# Designing a minibinder against PTS sugar transporter subunit IIA

The target is PTS sugar transporter subunit IIA from an unclassified Rothia, possibly a single domain of it.

Target sequence: MFGFRRKKRTATLSTASYTPEELFSPVQGTYKPLNLVGDPVFSSGLLGEGYAVEATEKTINAPVSGRIVLIQNTLQACAICTPQGAEVLIHIGVDVAQRNHYGLKALVETGTQITAGEPLLRISREKEYASTPLPEVMVMVTNMKNFGVNITNNDVREVSSGEHIGYTKPR

Starting binder: SEEEFERRKEEKKEKLREILKQYGLEKAEAQLEYAEGLLLKHPAFDGLKEALEERIEYLRKEKKKSGEN

Every structure and every effect on binding described here comes from computation, not experiment.

## Contacts around the target's Asp39 and His91

Q: Do the binder swaps Leu16Ile, Tyr34Leu and Phe45Asn weaken or strengthen its predicted grip?

A: Neither, so the starting binder remains the template, our best design so far. In a shifted pose, Ile16 still meets the target's Leu46, Leu34 trades the target's His91 for Leu89, and Asn45 loses contact. A new salt bridge from binder Glu26 to target Arg99 may help offset the losses.

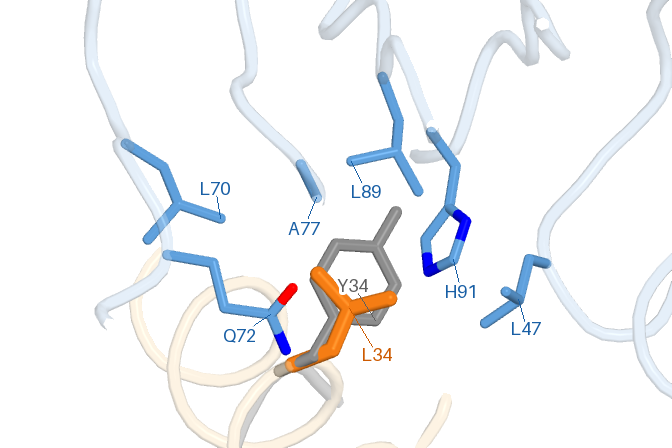
Tyr34Leu near the target's His91 and Leu89, with the old binder laid onto the new pose (old side chain gray, new orange, target residues blue). Dashes in these pictures mark polar contacts in a single prediction; the discussion ignores those that don't recur across predictions.

Q: Up, down or flat: predicted binding after Ile19Leu, Gln31Glu and Glu33Leu?

A: Down. The pose shifts, and Leu19 in helix 1 keeps only the target's Pro40. In helix 2, Leu33 gives up a salt bridge to target Arg99. Glu31 gains one, but sits close to the target's Asp39, where like charges probably repel.

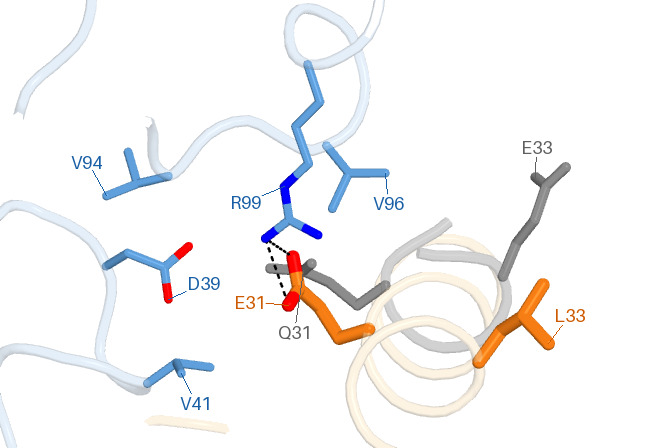
Gln31Glu and Glu33Leu beside the target's Asp39, Val96 and Arg99.

Q: Does Gln31Met undermine the template's predicted binding?

A: No, it builds on it, giving a new template. Gln31 hydrogen-bonded to the target's Asp39 and touched Val96, whereas Met31 rests against target Phe42. A flexible, nonpolar chain beside an aromatic ring seems worth more here than the hydrogen bond.

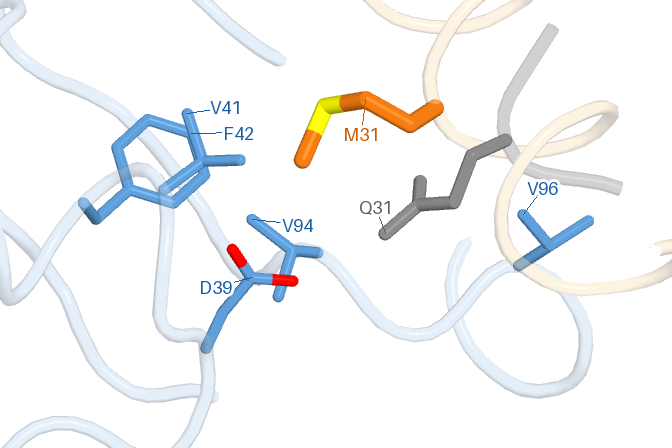
Gln31Met among the target's Asp39, Phe42 and Val96.

Q: Would Leu39Gln loosen or tighten the modelled grip?

A: Neither, and the template stays. This binder loop position makes no lasting target contact with either side chain, which may explain the indifference.

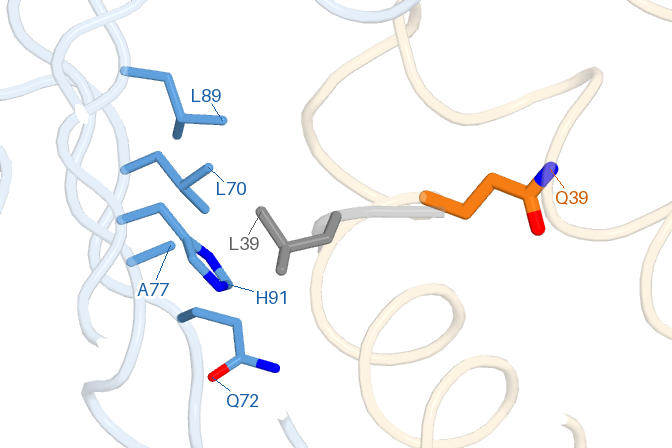
Leu39Gln, shown with the target's Leu70 and Gln72.

Q: Is predicted binding up, down or flat with Lys27Tyr?

A: Down. Lys27 in helix 2 formed a salt bridge with the target's Asp39. Tyr27 hydrogen-bonds to that aspartate and touches target Val96, but binder Tyr23 loses its own hold on Asp39. The acidic side chain appears to prefer a positive partner here.

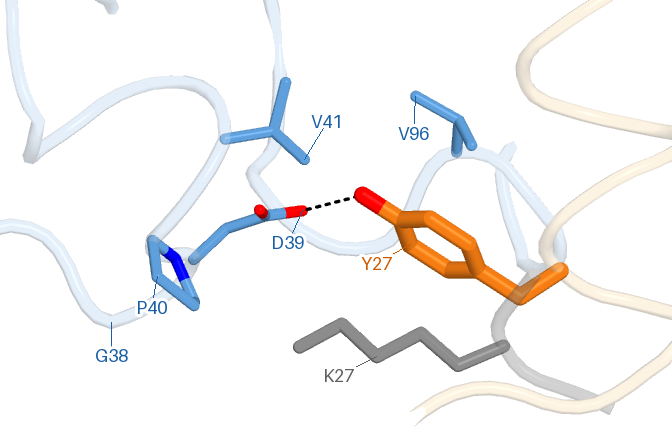
Lys27Tyr next to the target's Asp39 and Val96.

Q: Does Tyr34Gln erode the template's computed hold?

A: No, it keeps pace, without replacing the template. Gln34 preserves the hydrogen bonds to the target's His91 and Gln72, and reaches Gln76 and Arg99 too. This helix 2 position apparently needs no aromatic ring.

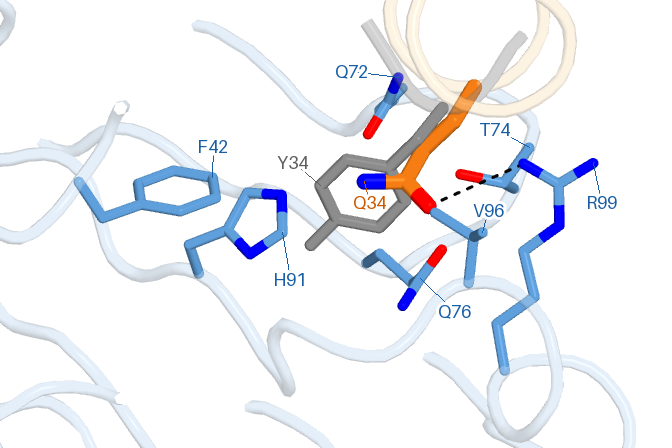
Tyr34Gln among the target's Gln72, Gln76, His91 and Arg99.

Q: Do Tyr34Ser, Leu39Tyr and His42Glu weaken or strengthen the expected grip?

A: Neither, so none is kept. Ser34 loses the target's His91 but retains the backbone hydrogen bond to Gln72. In the binder loop, Tyr39 grazes target Leu70, while Glu42 stays against Thr142 and loses the bond to Glu87. New packing by binder Leu38 and Leu40 may compensate.

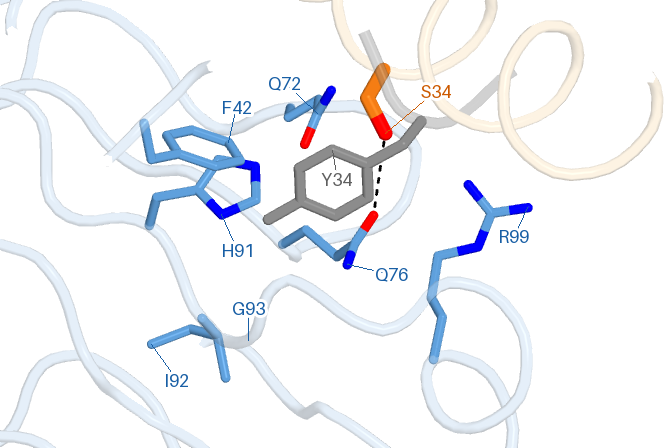
Tyr34Ser near the target's Gln72 and His91.

## The target's Pro40 loop and the outer contacts

Q: Up, down or flat: modelled binding after Tyr23Asp?

A: Sharply down. Tyr23, in the loop after helix 1, hydrogen-bonded to the target's Asp39 and lay against Pro40 and Val41. Asp23 keeps none of this. It is probably too short to cover the patch, and its charge may also be unwelcome near Asp39.

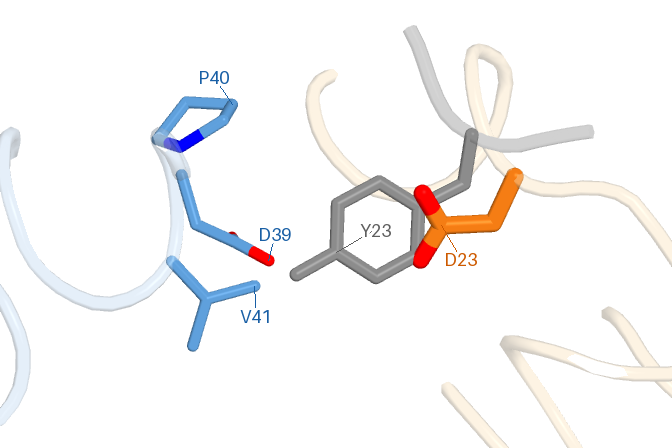
Tyr23Asp beside the target's Asp39, Pro40 and Val41.

Q: Does Arg8Gln undercut the template's predicted binding?

A: No, it keeps pace, and the template stands. Neither side chain holds a steady target contact from this early part of helix 1, so little seems to be at stake.

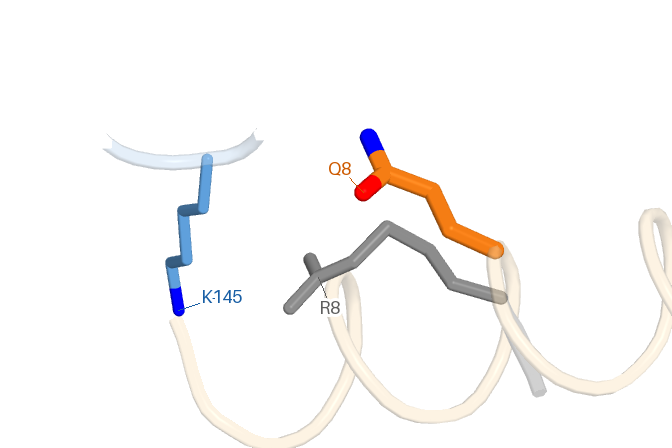
Arg8Gln, shown with the target's Lys145.

Q: Will Met31Asn, Glu36His and Ala44Met loosen or tighten the computed grip?

A: Loosen it greatly. Asn31 abandons the target's Phe42, and position 36 touches nothing before or after. In helix 3, Met44 only brushes target Leu47 and Thr142, while neighboring binder Phe45 loses Leu47. Losing Met31 is a plausible cause, but the three swaps cannot be separated.

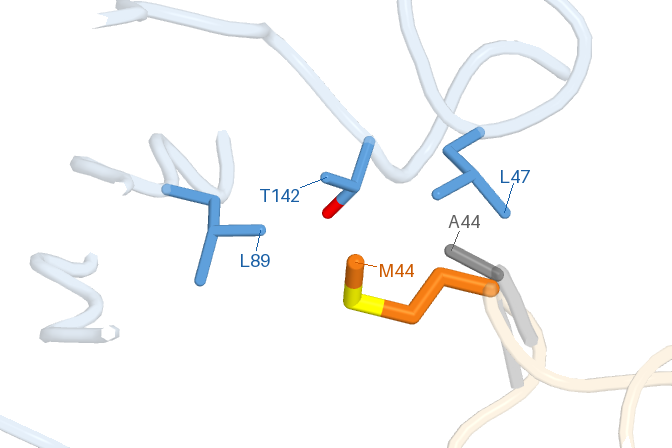
Ala44Met near the target's Leu47, Leu89 and Thr142.

Q: Does predicted binding go up, down or stay flat after Lys15Glu?

A: Up, and Glu15 joins the template. Both side chains lie against the target's Leu46, so the local contact does not explain the gain. Elsewhere, binder Glu4 forms a salt bridge with target Lys145, and binder Gly37 and His42 hydrogen-bond to the backbone of target Asn73 and Thr142, respectively.

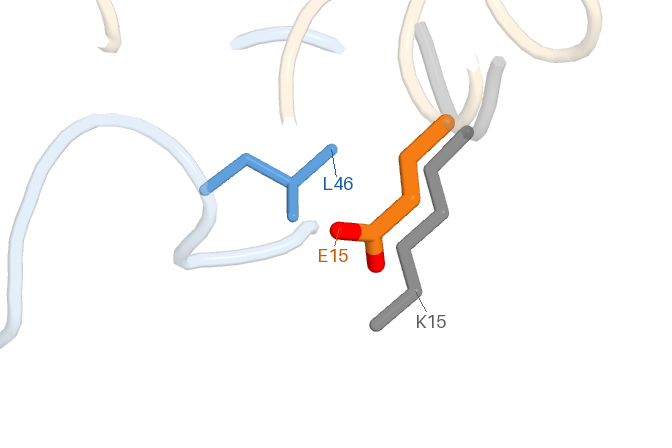
Lys15Glu against the target's Leu46.

Q: Does Tyr23Asn undermine the template's modelled hold?

A: Yes, severely. Asn23 loses all of tyrosine's contacts with the target's Asp39, Pro40 and Val41, the pose shifts, and binder Met31 leaves target Phe42. Since neutral asparagine fares as poorly as aspartate, the missing ring and reach explain both results better than charge does.

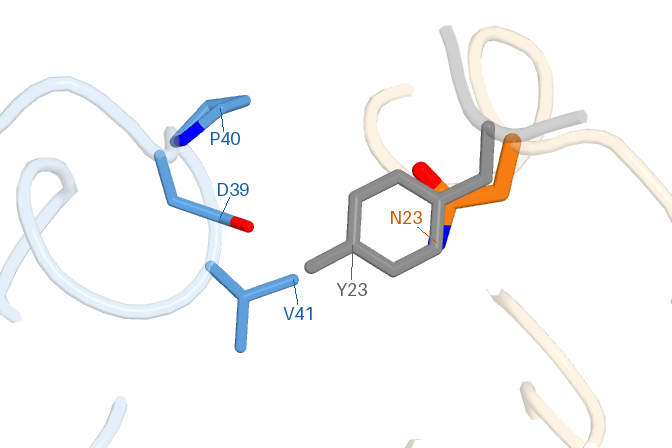
Tyr23Asn beside the target's Asp39, Pro40 and Val41.

## Surfaces around the target's Leu46, Val96 and Leu89

Q: Do Leu16Phe, Ala30Trp and Leu39Tyr weaken or strengthen the predicted grip?

A: Strengthen it, and all three enter the template. Leu16 touched only the target's Leu46, but Phe16 also covers Val41 and Leu47. Ala30 touched target Ala97, whereas Trp30 spreads across Val94, Asp95, Val96 and Arg99 and hydrogen-bonds to Gln76. Tyr39 just skims target Asn73. Binder Glu26 also gains a salt bridge to Arg99. Broader burial by the two rings is a likely reason, though no swap is tested alone.

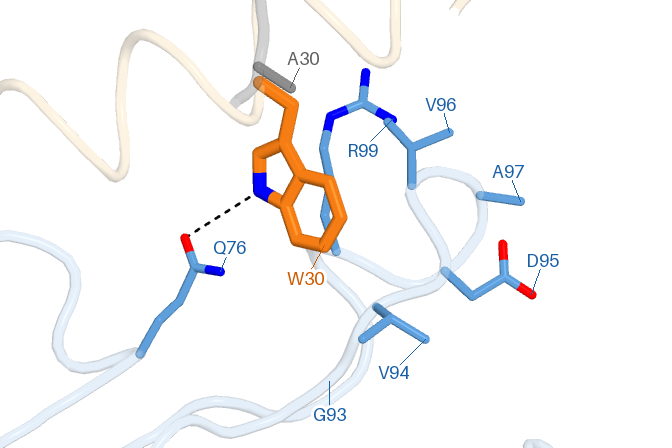
Ala30Trp against the target's Gln76, Val94, Val96 and Arg99.

Q: Up, down or flat: expected binding after Leu20Phe, Glu26Gln and Phe45Ala?

A: Far down. Phe20 sits more fully against the target's Val41, but Gln26 forfeits the Arg99 salt bridge, and Ala45 leaves target Leu47, Leu89 and Thr142. The first step lost Phe45 at no net cost, so its removal cannot simply take the blame.

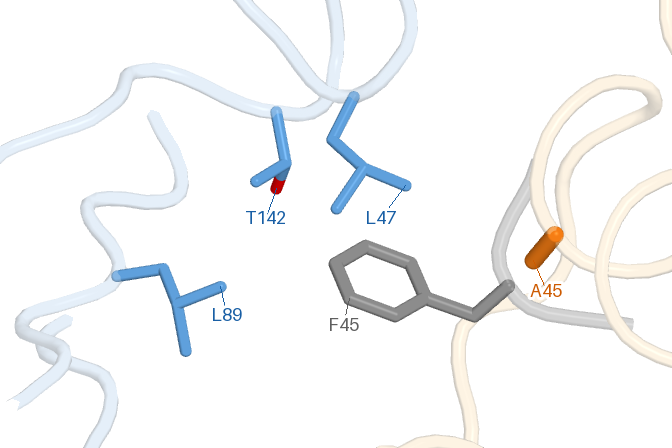
Phe45Ala opposite the target's Leu47, Leu89 and Thr142.

Q: Do Lys12Tyr, Gln22Glu and Tyr34Ser undermine the template's computed binding?

A: Yes, and the binder adopts a different pose. Position 12 trades a hydrogen bond to the target's Leu46 backbone for one to Thr142. Glu22 loses target Pro40, which Ser34 now touches instead of Gln72 and His91. Ser34 was tolerated earlier, so the other swaps or the combination may be responsible.

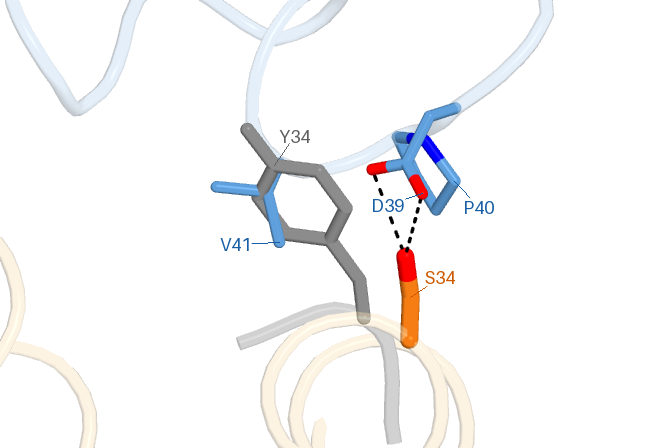
Tyr34Ser near the target's Asp39, Pro40 and Val41, with the old binder laid onto the new pose.

Q: Would Leu38Phe loosen or tighten the modelled grip?

A: Loosen it considerably. Leu38, late in helix 2, touched the target's Gln72, and Phe38 adds Leu70, Ala77 and Leu89. Yet binder Gly37 and His42 lose their hydrogen bonds to the target backbone, and binder Phe16 leaves target Val41. The larger ring may wedge the surfaces apart despite its extra contacts.

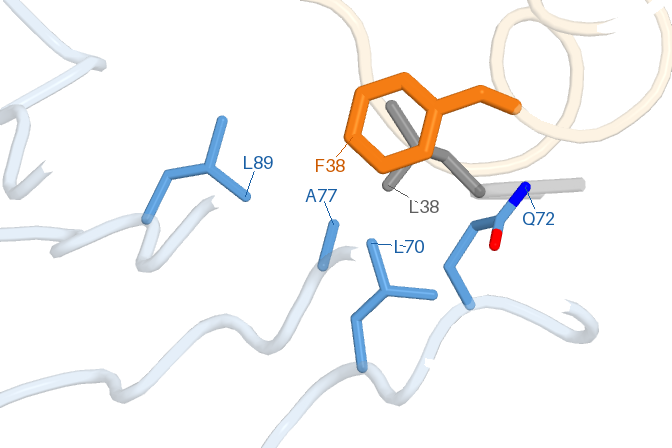
Leu38Phe among the target's Leu70, Gln72, Ala77 and Leu89.

## What this target wants from a binder

The best design carries Lys15Glu, Leu16Phe, Ala30Trp, Gln31Met and Leu39Tyr. It is predicted to bind far better than the starting binder, with a confidently modelled interface.

Final binder: SEEEFERRKEEKKEEFREILKQYGLEKAEWMLEYAEGLYLKHPAFDGLKEALEERIEYLRKEKKKSGEN

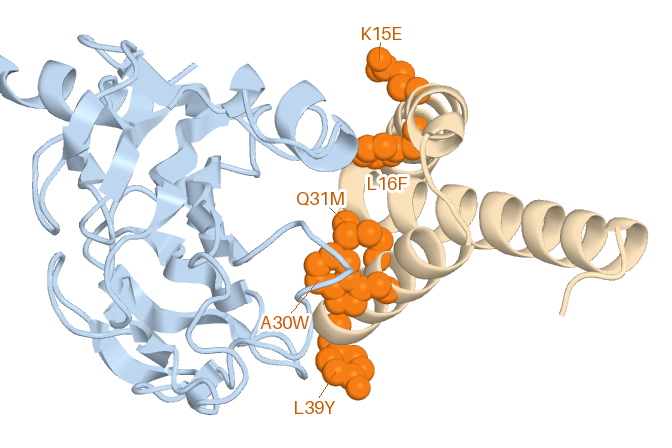
The final complex, with the target pale blue, the binder pale orange and side chains that differ from the start as orange spheres.

The predictions most clearly favor binder Tyr23 over the target's Asp39 loop, positive Lys27 beside Asp39, and nonpolar Met31 against target Phe42. Glu15 is preferred to lysine, for uncertain reasons.

Evidence from combined swaps also favors binder Phe16 on the target's Val41, Leu46 and Leu47, and Trp30 across target Val94 to Arg99. Binder Ile19, Glu26 and Phe45 contribute further contacts, though their individual worth is untested. Binder positions 8, 34 and 39 appear tolerant.

The predictions argue against short polar residues at binder position 23, tyrosine at 27, phenylalanine at 38 and, more tentatively, an acid at 31. Added bulk seems to pay only when it leaves the surrounding contacts largely intact.